User: What is the target?

Reply: It is a FAS1-like dehydratase domain-containing protein from an unclassified Streptomyces, possibly just one domain of it. The site combines a largely hydrophobic helical surface with a neighbouring strand.

User: Here is the target sequence: MPTAFDTSFAGRAYPPSEPYEVGRETIRAFSRAVGAEAGDGRTAPPTFPIVLSMHAERQVIDDPGLGFDFSRVLHRDQKFEAVRPIRSGDRLVVVIEVLAASVVDGNDVLTLRGLVREADGDALVCTTTSTLISRHASAAEEDGR

And here is the starting design, a 63-residue minibinder: SYQIEKFETDNGVLVLILNKDGNLVAVVVIDKKGKVRHAPFDAEEDDEVEFEVPKYGRVRVRL

Predicted structure:
């Protein structure tokens, strides 16, 4: 039986990730890859949080109760909202929240919010927002009534 | 083979390339003009990866 997308997951949060310590070499490598000045590796580019949020979002992908089919994703939008830049030496955790879950025009729509916080004080560093759209199999098999 | 994760952002498309162990080996950016930029992240590999990006077509990068 295929698992149905459970939109009641909206509002659910997952446990915090393990603390991640941001390294200077990691920042330099990421900066080179995205075309930013690598410099001395003290300050990460604005898109760097993707490294942390991608790993934290694994909890959602691996959740058998959710019923979202990640293999049928048509679109994955990604946004970042910074409170401050990430810096080398930061120790960070990510909490993933299911901000929204719905069915729109035969597509399953899942919005995940990542709250990136300092491990040692809970200060918010940035918010990540990932919106995934997956083709619902039953929409492809319309069944008139 | 490689895992390829594509993220549509306000500044273009961000692509993360992971090896079979789940380690990040390359990051690719395609800007809104279609310009491709990348660098090896932690490369010990001398390989080539090709993938399709909606709107921008086929992209090939050397790791």
């Amino acid at each position: 039986m295929p698992t149905a997308f459970d939109t009641s997951f909206a509002g659910r949060a997952y446990p915090p990730s393990e603390p991640y310590e941001v390294g200077r070499e990691t920042i330099r490598a990421f900066s080179r890859a995205v075309g930013a000045e690598a410099g001395d590796g003290r300050t990460a580019p604005p898109t760097f949080p993707i490294v942390l949020s991608m790993h934290a979002e694994r909890q959602v992908i691996d959740d058998p109760g959710l019923g979202f089919d990640f293999s049928r994703v048509l679109h994955r939008d990604q946004k970042f909202e910074a409170v401050r830049p990430i810096r080398s030496g930061d120790r960070l955790v990510v909490v993933i929240e299911v901000l929204a879950a719905s069915v729109v025009d035969g597509n399953d729509v899942l919005t995940l919010r990542g709250l990136v916080r300092e491990a040692d004080g809970d200060a918010l560093v940035c918010t990540t927002t990932s919106t995934l759209i997956s083709r619902h199999a039953s929409a492809a098999e319309e069944d008139g009534r | 083979s490689y895992q390829i994760e594509k993220f549509e952002t306000d500044n273009g498309v961000l692509v993360l390339i992971l090896n079979k162990d789940g380690n990040l080996v390359a990051v690719v950016v395609i800007d809104k003009k279609g310009k491709v930029r990348h660098a090896p992240f932690d490369a010990e590999e001398d390989d080539e990866v090709e993938f399709e990006v909606p709107k921008y077509g086929r992209v090939r990068v050397r790791l």

How do they meet?

Reply: The binder's first strand pairs with the target's backbone at Arg76 and Gln78, while its other strands lie against target helices around Phe30, Ala33, Ile50 and Met54. Every structure and binding outcome here comes from computation, not measurement.

User: What happens with binder swaps Phe7 to Ile and Asp10 to Glu?

Reply: The pair is predicted to diminish binding sharply. In the parent sequence, the best design so far, Phe7 rests against the target's Ile50, Met54, Arg76 and Gln78, and Asp10 forms a salt bridge with target Lys79. The variant has no reliable pose, and this comparison alone cannot separate the swaps.

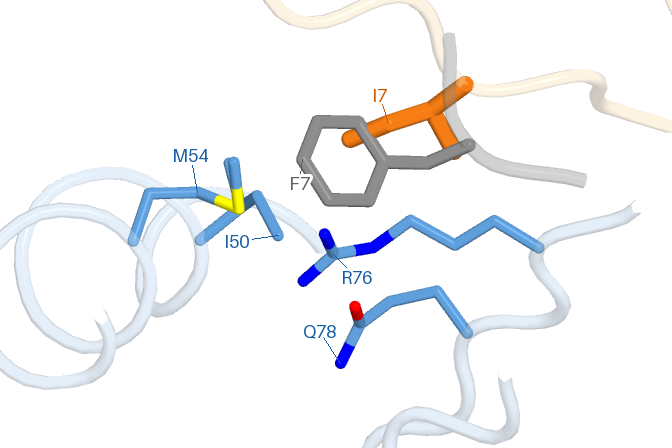
Phe7 to Ile near Ile50, Met54, Arg76 and Gln78, with the old side chain gray, the new one orange and target residues blue. The close-ups each come from a single predicted structure, whose polar contacts are dashed; only those that persist from model to model count as bonds in the text.

User: And Glu5 to Leu with Ala39 to Phe?

Reply: This variant is predicted to diminish binding greatly. Glu5 touches target Met54 and pairs its charge with Arg76, while Ala39 sits against target Arg32 and Ala33. No convincing complex emerges, perhaps because of the lost salt bridge, the added bulk or both.

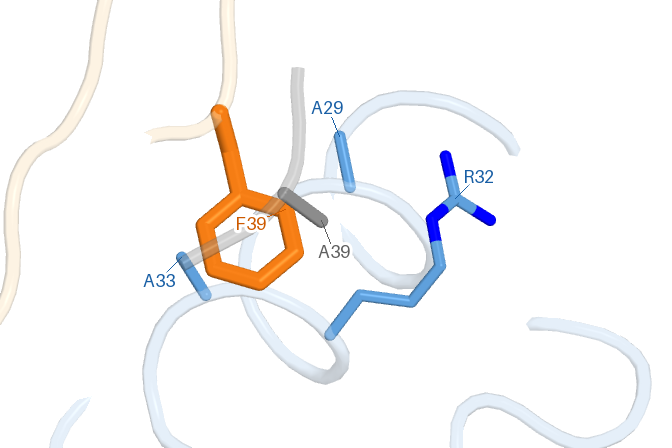
Ala39 to Phe beside target Ala29, Arg32 and Ala33.

User: What about His38 to Ile and Phe41 to Arg?

Reply: Together they are predicted to diminish binding severely. His38 only grazes target Ala33, but Phe41 covers target Thr26, Ala29 and Phe30. A charge may suit that mostly nonpolar patch poorly, though the variant's pose is too uncertain to tell.

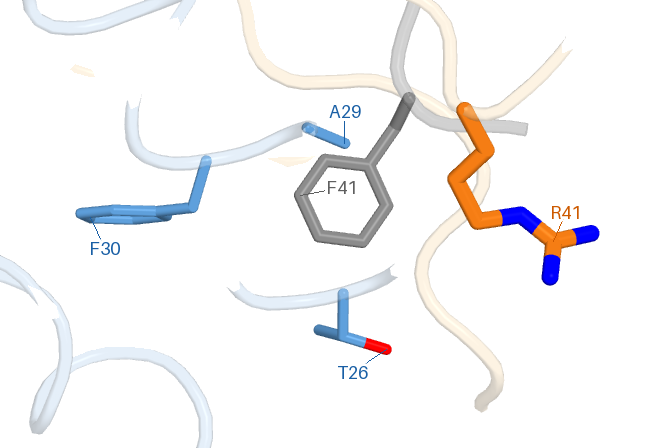
Phe41 to Arg near target Thr26, Ala29 and Phe30.

User: Leu16 to Ile alone?

Reply: That is predicted to diminish binding. Leu16 lies against the target's Ile50 and Met54, whereas the variant finds no dependable placement. Isoleucine is similarly hydrophobic but branches nearer the backbone, so shape probably matters.

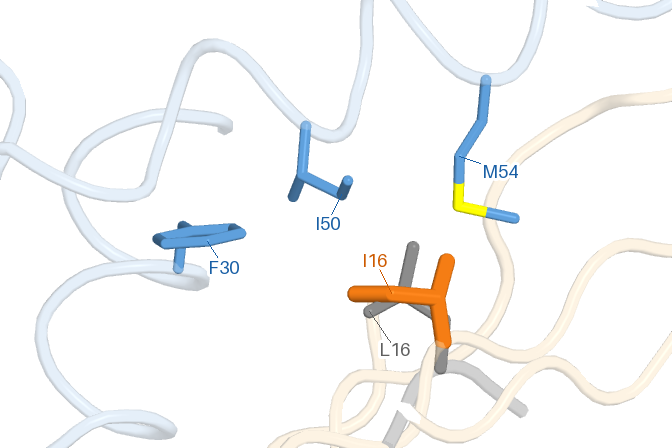
Leu16 to Ile near target Phe30, Ile50 and Met54.

User: How about Ala39 to Ile?

Reply: By itself, it is predicted to diminish binding heavily, and no trustworthy pose remains. Alanine's methyl group already meets target Arg32 and Ala33, suggesting little room for more.

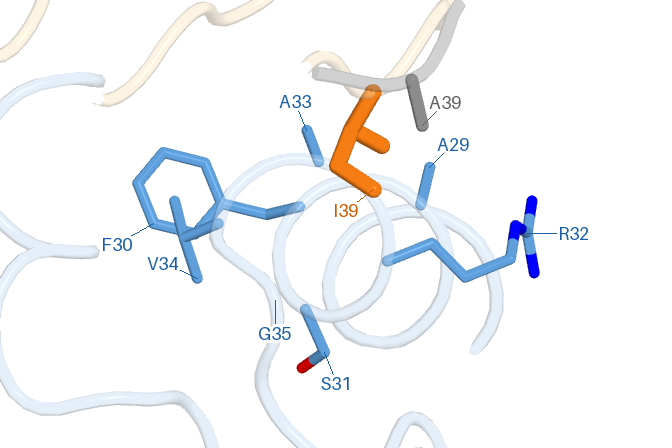
Ala39 to Ile, laid onto the parent's pose, beside target residues Ala29 through Gly35.

User: And Ala39 to Leu?

Reply: Leucine, too, is predicted to diminish binding greatly. Again, a close fit against target Arg32 and Ala33 gives way to an uncertain pose. Moving the branch point does not help, which points to size.

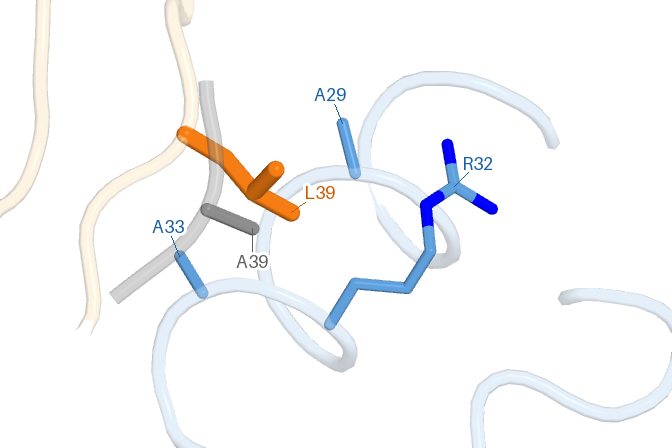
Ala39 to Leu beside target Ala29, Arg32 and Ala33.

User: What do Lys6 to Ala and Leu18 to Glu do?

Reply: Predicted binding is essentially unchanged, so the parent sequence stays. Binder position 6 brushes target Arg76 either way, and Glu18 touches target Met54 as leucine does. That contact apparently tolerates a charge.

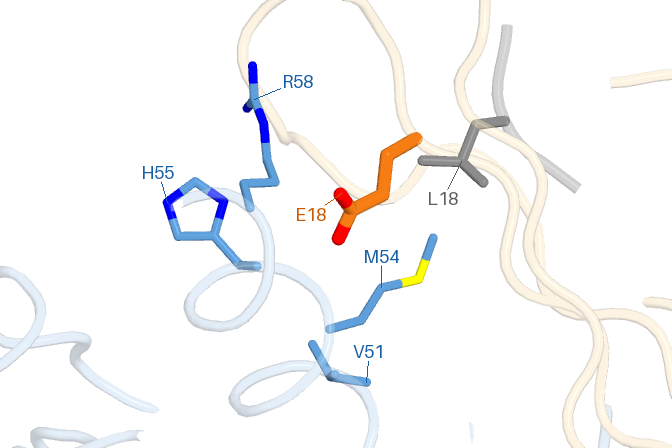
Leu18 to Glu near target Val51, Met54, His55 and Arg58.

User: What about Phe7 to Tyr with Asp10 to Glu?

Reply: This combination is predicted to boost binding and becomes the parent sequence. Tyr7 keeps the contacts with target Ile50, Arg76 and Gln78, loses Met54 and adds a hydrogen bond to Arg76. Glu10 gives up the salt bridge to target Lys79 and makes no lasting contact. The Ile7 variant also carries Glu10, so tyrosine clearly outperforms isoleucine, plausibly because a polar-tipped ring suits these mixed surroundings.

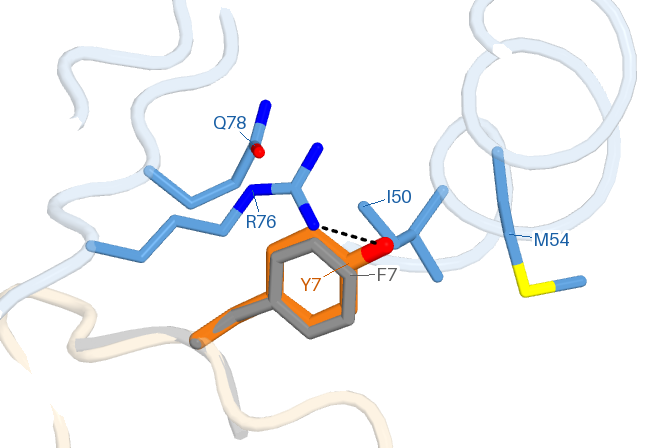
Phe7 to Tyr near target Ile50, Met54, Arg76 and Gln78.

User: And Arg37 to His with Ala39 to Gly?

Reply: The two are predicted to boost binding, and both carry forward. His37 touches target Val34 and Gly35, where Arg37 in the current parent reaches only Gly35. Gly39 scarcely meets target Ala33, but the binder's His38 gains a backbone hydrogen bond to it. Glycine may let the strand settle closer, though neither swap is tested alone.

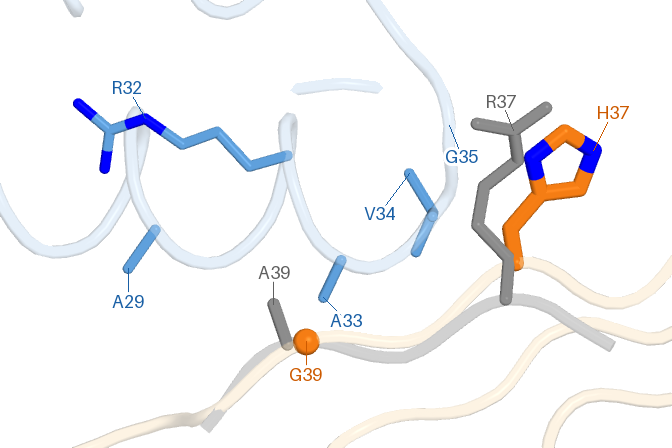
Arg37 to His and Ala39 to Gly near target Arg32, Ala33, Val34 and Gly35.

User: How do Tyr7 to Asp and Leu14 to Ile fare?

Reply: They are predicted to diminish binding drastically, leaving no credible pose. Tyr7 and Leu14 both lean on target Ile50, and Tyr7 also engages target Arg76 and Gln78. Short, charged aspartate probably cannot replace the ring, but Ile14 may contribute too.

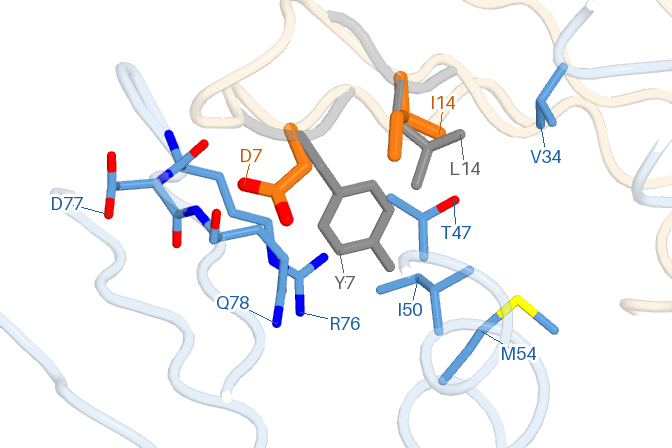
Tyr7 to Asp and Leu14 to Ile, laid onto the parent's pose, near target Ile50, Arg76 and Gln78.

User: Glu8 to Gln with Leu14 to Phe?

Reply: Predicted binding stays about level, and neither swap is kept. Gln8 retains the contact with target His75 and the backbone bonds to Arg76 and Gln78, and adds packing against Arg76. Phe14 extends beyond target Ile50 to Val34 and Thr47, while binder Leu24 and Phe41 pick up target Val51. The contacts don't explain the lack of gain.

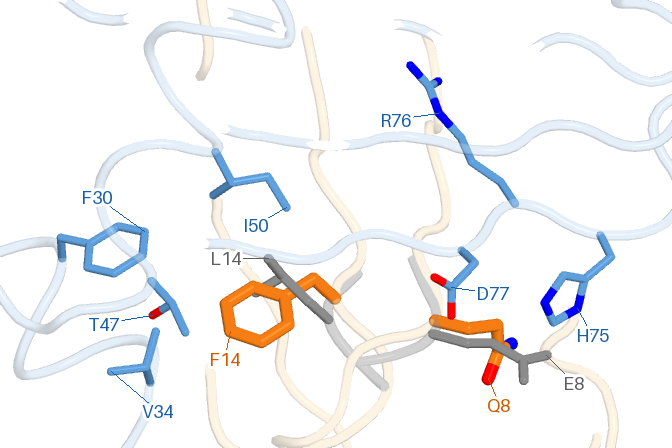
Glu8 to Gln and Leu14 to Phe near target Val34, Thr47, Ile50, His75 and Arg76.

User: What about Leu24 to Val and Phe41 to Lys?

Reply: This variant is predicted to diminish binding steeply and cannot be placed with confidence. In the parent, Leu24 only skims target Val51 and Met54, while Phe41 rests on target Thr26 and Phe30. As with arginine, the charge is a suspect, but neither case isolates it.

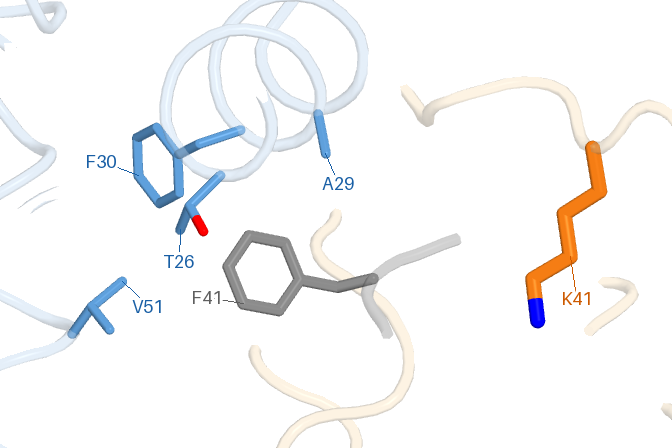
Phe41 to Lys, laid onto the parent's pose, near target Thr26, Ala29, Phe30 and Val51.

User: And Val27 to Ala with Pro40 to Lys?

Reply: These swaps are predicted to diminish binding greatly, with no reliable complex. Val27 sits against target Phe30 and Ala33, and Pro40 is just within reach of target Ala29. Alanine could leave a hollow, and losing proline could loosen the backbone.

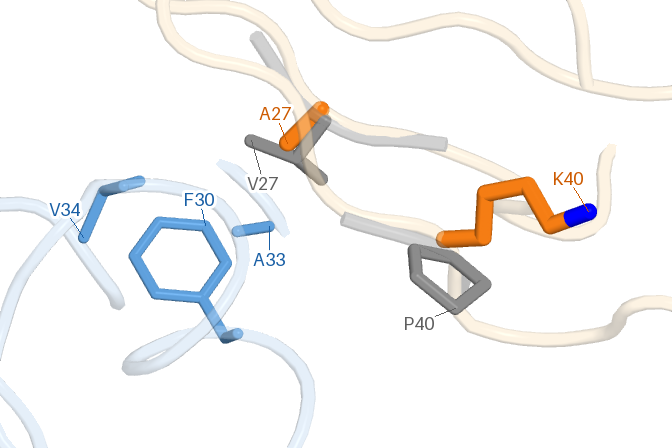
Val27 to Ala and Pro40 to Lys, with target Phe30, Ala33 and Val34.

User: Phe41 to Met?

Reply: Methionine is predicted to boost binding, so it joins the parent sequence. It keeps target Phe30 and trades Thr26 for Ala29. A flexible, nonpolar chain may follow this helix better than a rigid ring, without the charge of arginine or lysine.

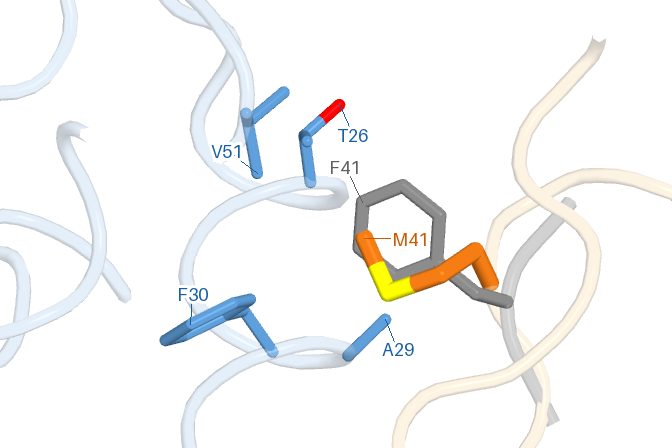
Phe41 to Met near target Thr26, Ala29, Phe30 and Val51.

User: What happens with Glu8 to Trp and Val29 to Leu?

Reply: The pair is predicted to boost binding and is carried forward. Trp8 preserves the contact with target His75 and the backbone bonds to Arg76 and Gln78. Leu29 meets target Val34 as valine does, and binder Thr9 gains target Gln78. Larger hydrophobic side chains may cover the same partners more fully, but the credit cannot be divided.

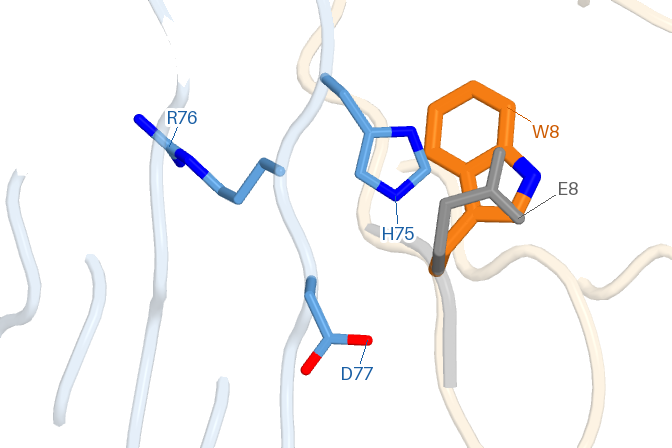
Glu8 to Trp beside target His75, Arg76 and Asp77.

User: And Glu10 to Lys with Leu24 to Phe?

Reply: That combination is predicted to diminish binding sharply. Glu10 hardly reaches target Gln78, and Lys10 makes no consistent contact. Phe24 keeps leucine's contact with target Met54 and adds Val51. These contacts don't account for the drop.

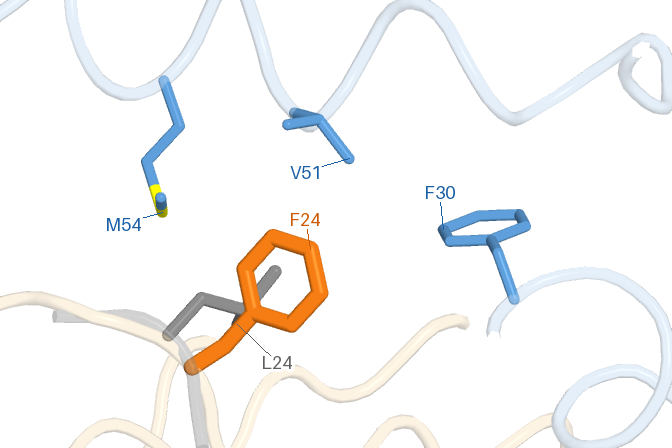
Leu24 to Phe near target Phe30, Val51 and Met54.

User: Which design is best overall?

Reply: The one carrying Tyr7, Trp8, Glu10, Leu29, His37, Gly39 and Met41. It has a confidently modelled interface and is predicted to bind far better than the start.

Its sequence is: SYQIEKYWTENGVLVLILNKDGNLVAVVLIDKKGKVHHGPMDAEEDDEVEFEVPKYGRVRVRL

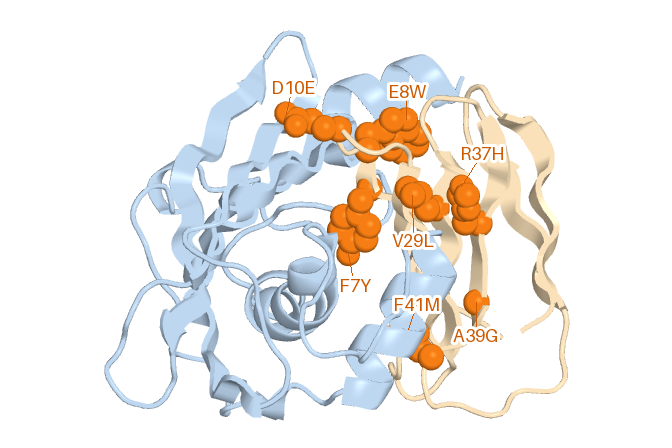
The final complex, with the target pale blue, the binder pale orange and side chains that differ from the start as orange spheres.

User: What does this target want from a binder?

Reply: Along the target's strand, the predictions favor backbone pairing from binder position 8 to Arg76 and Gln78, which survives with glutamate, glutamine or tryptophan. They favor tyrosine at binder position 7, spanning target Ile50 and Arg76, and the best design retains Glu5's salt bridge to Arg76.

Against the helices, they favor hydrophobic binder residues: Leu14 and Leu16 on target Ile50, Val27 and Met41 on target Phe30, and Leu29 on target Val34. A tiny residue at binder position 39, paired with His37, accompanies a backbone bond to target Ala33.

The clearest things to avoid are bulk at binder position 39 and isoleucine at 7 or 16. Aspartate at 7 and positive charge at 41 also look unfavorable, though that evidence comes only from paired swaps.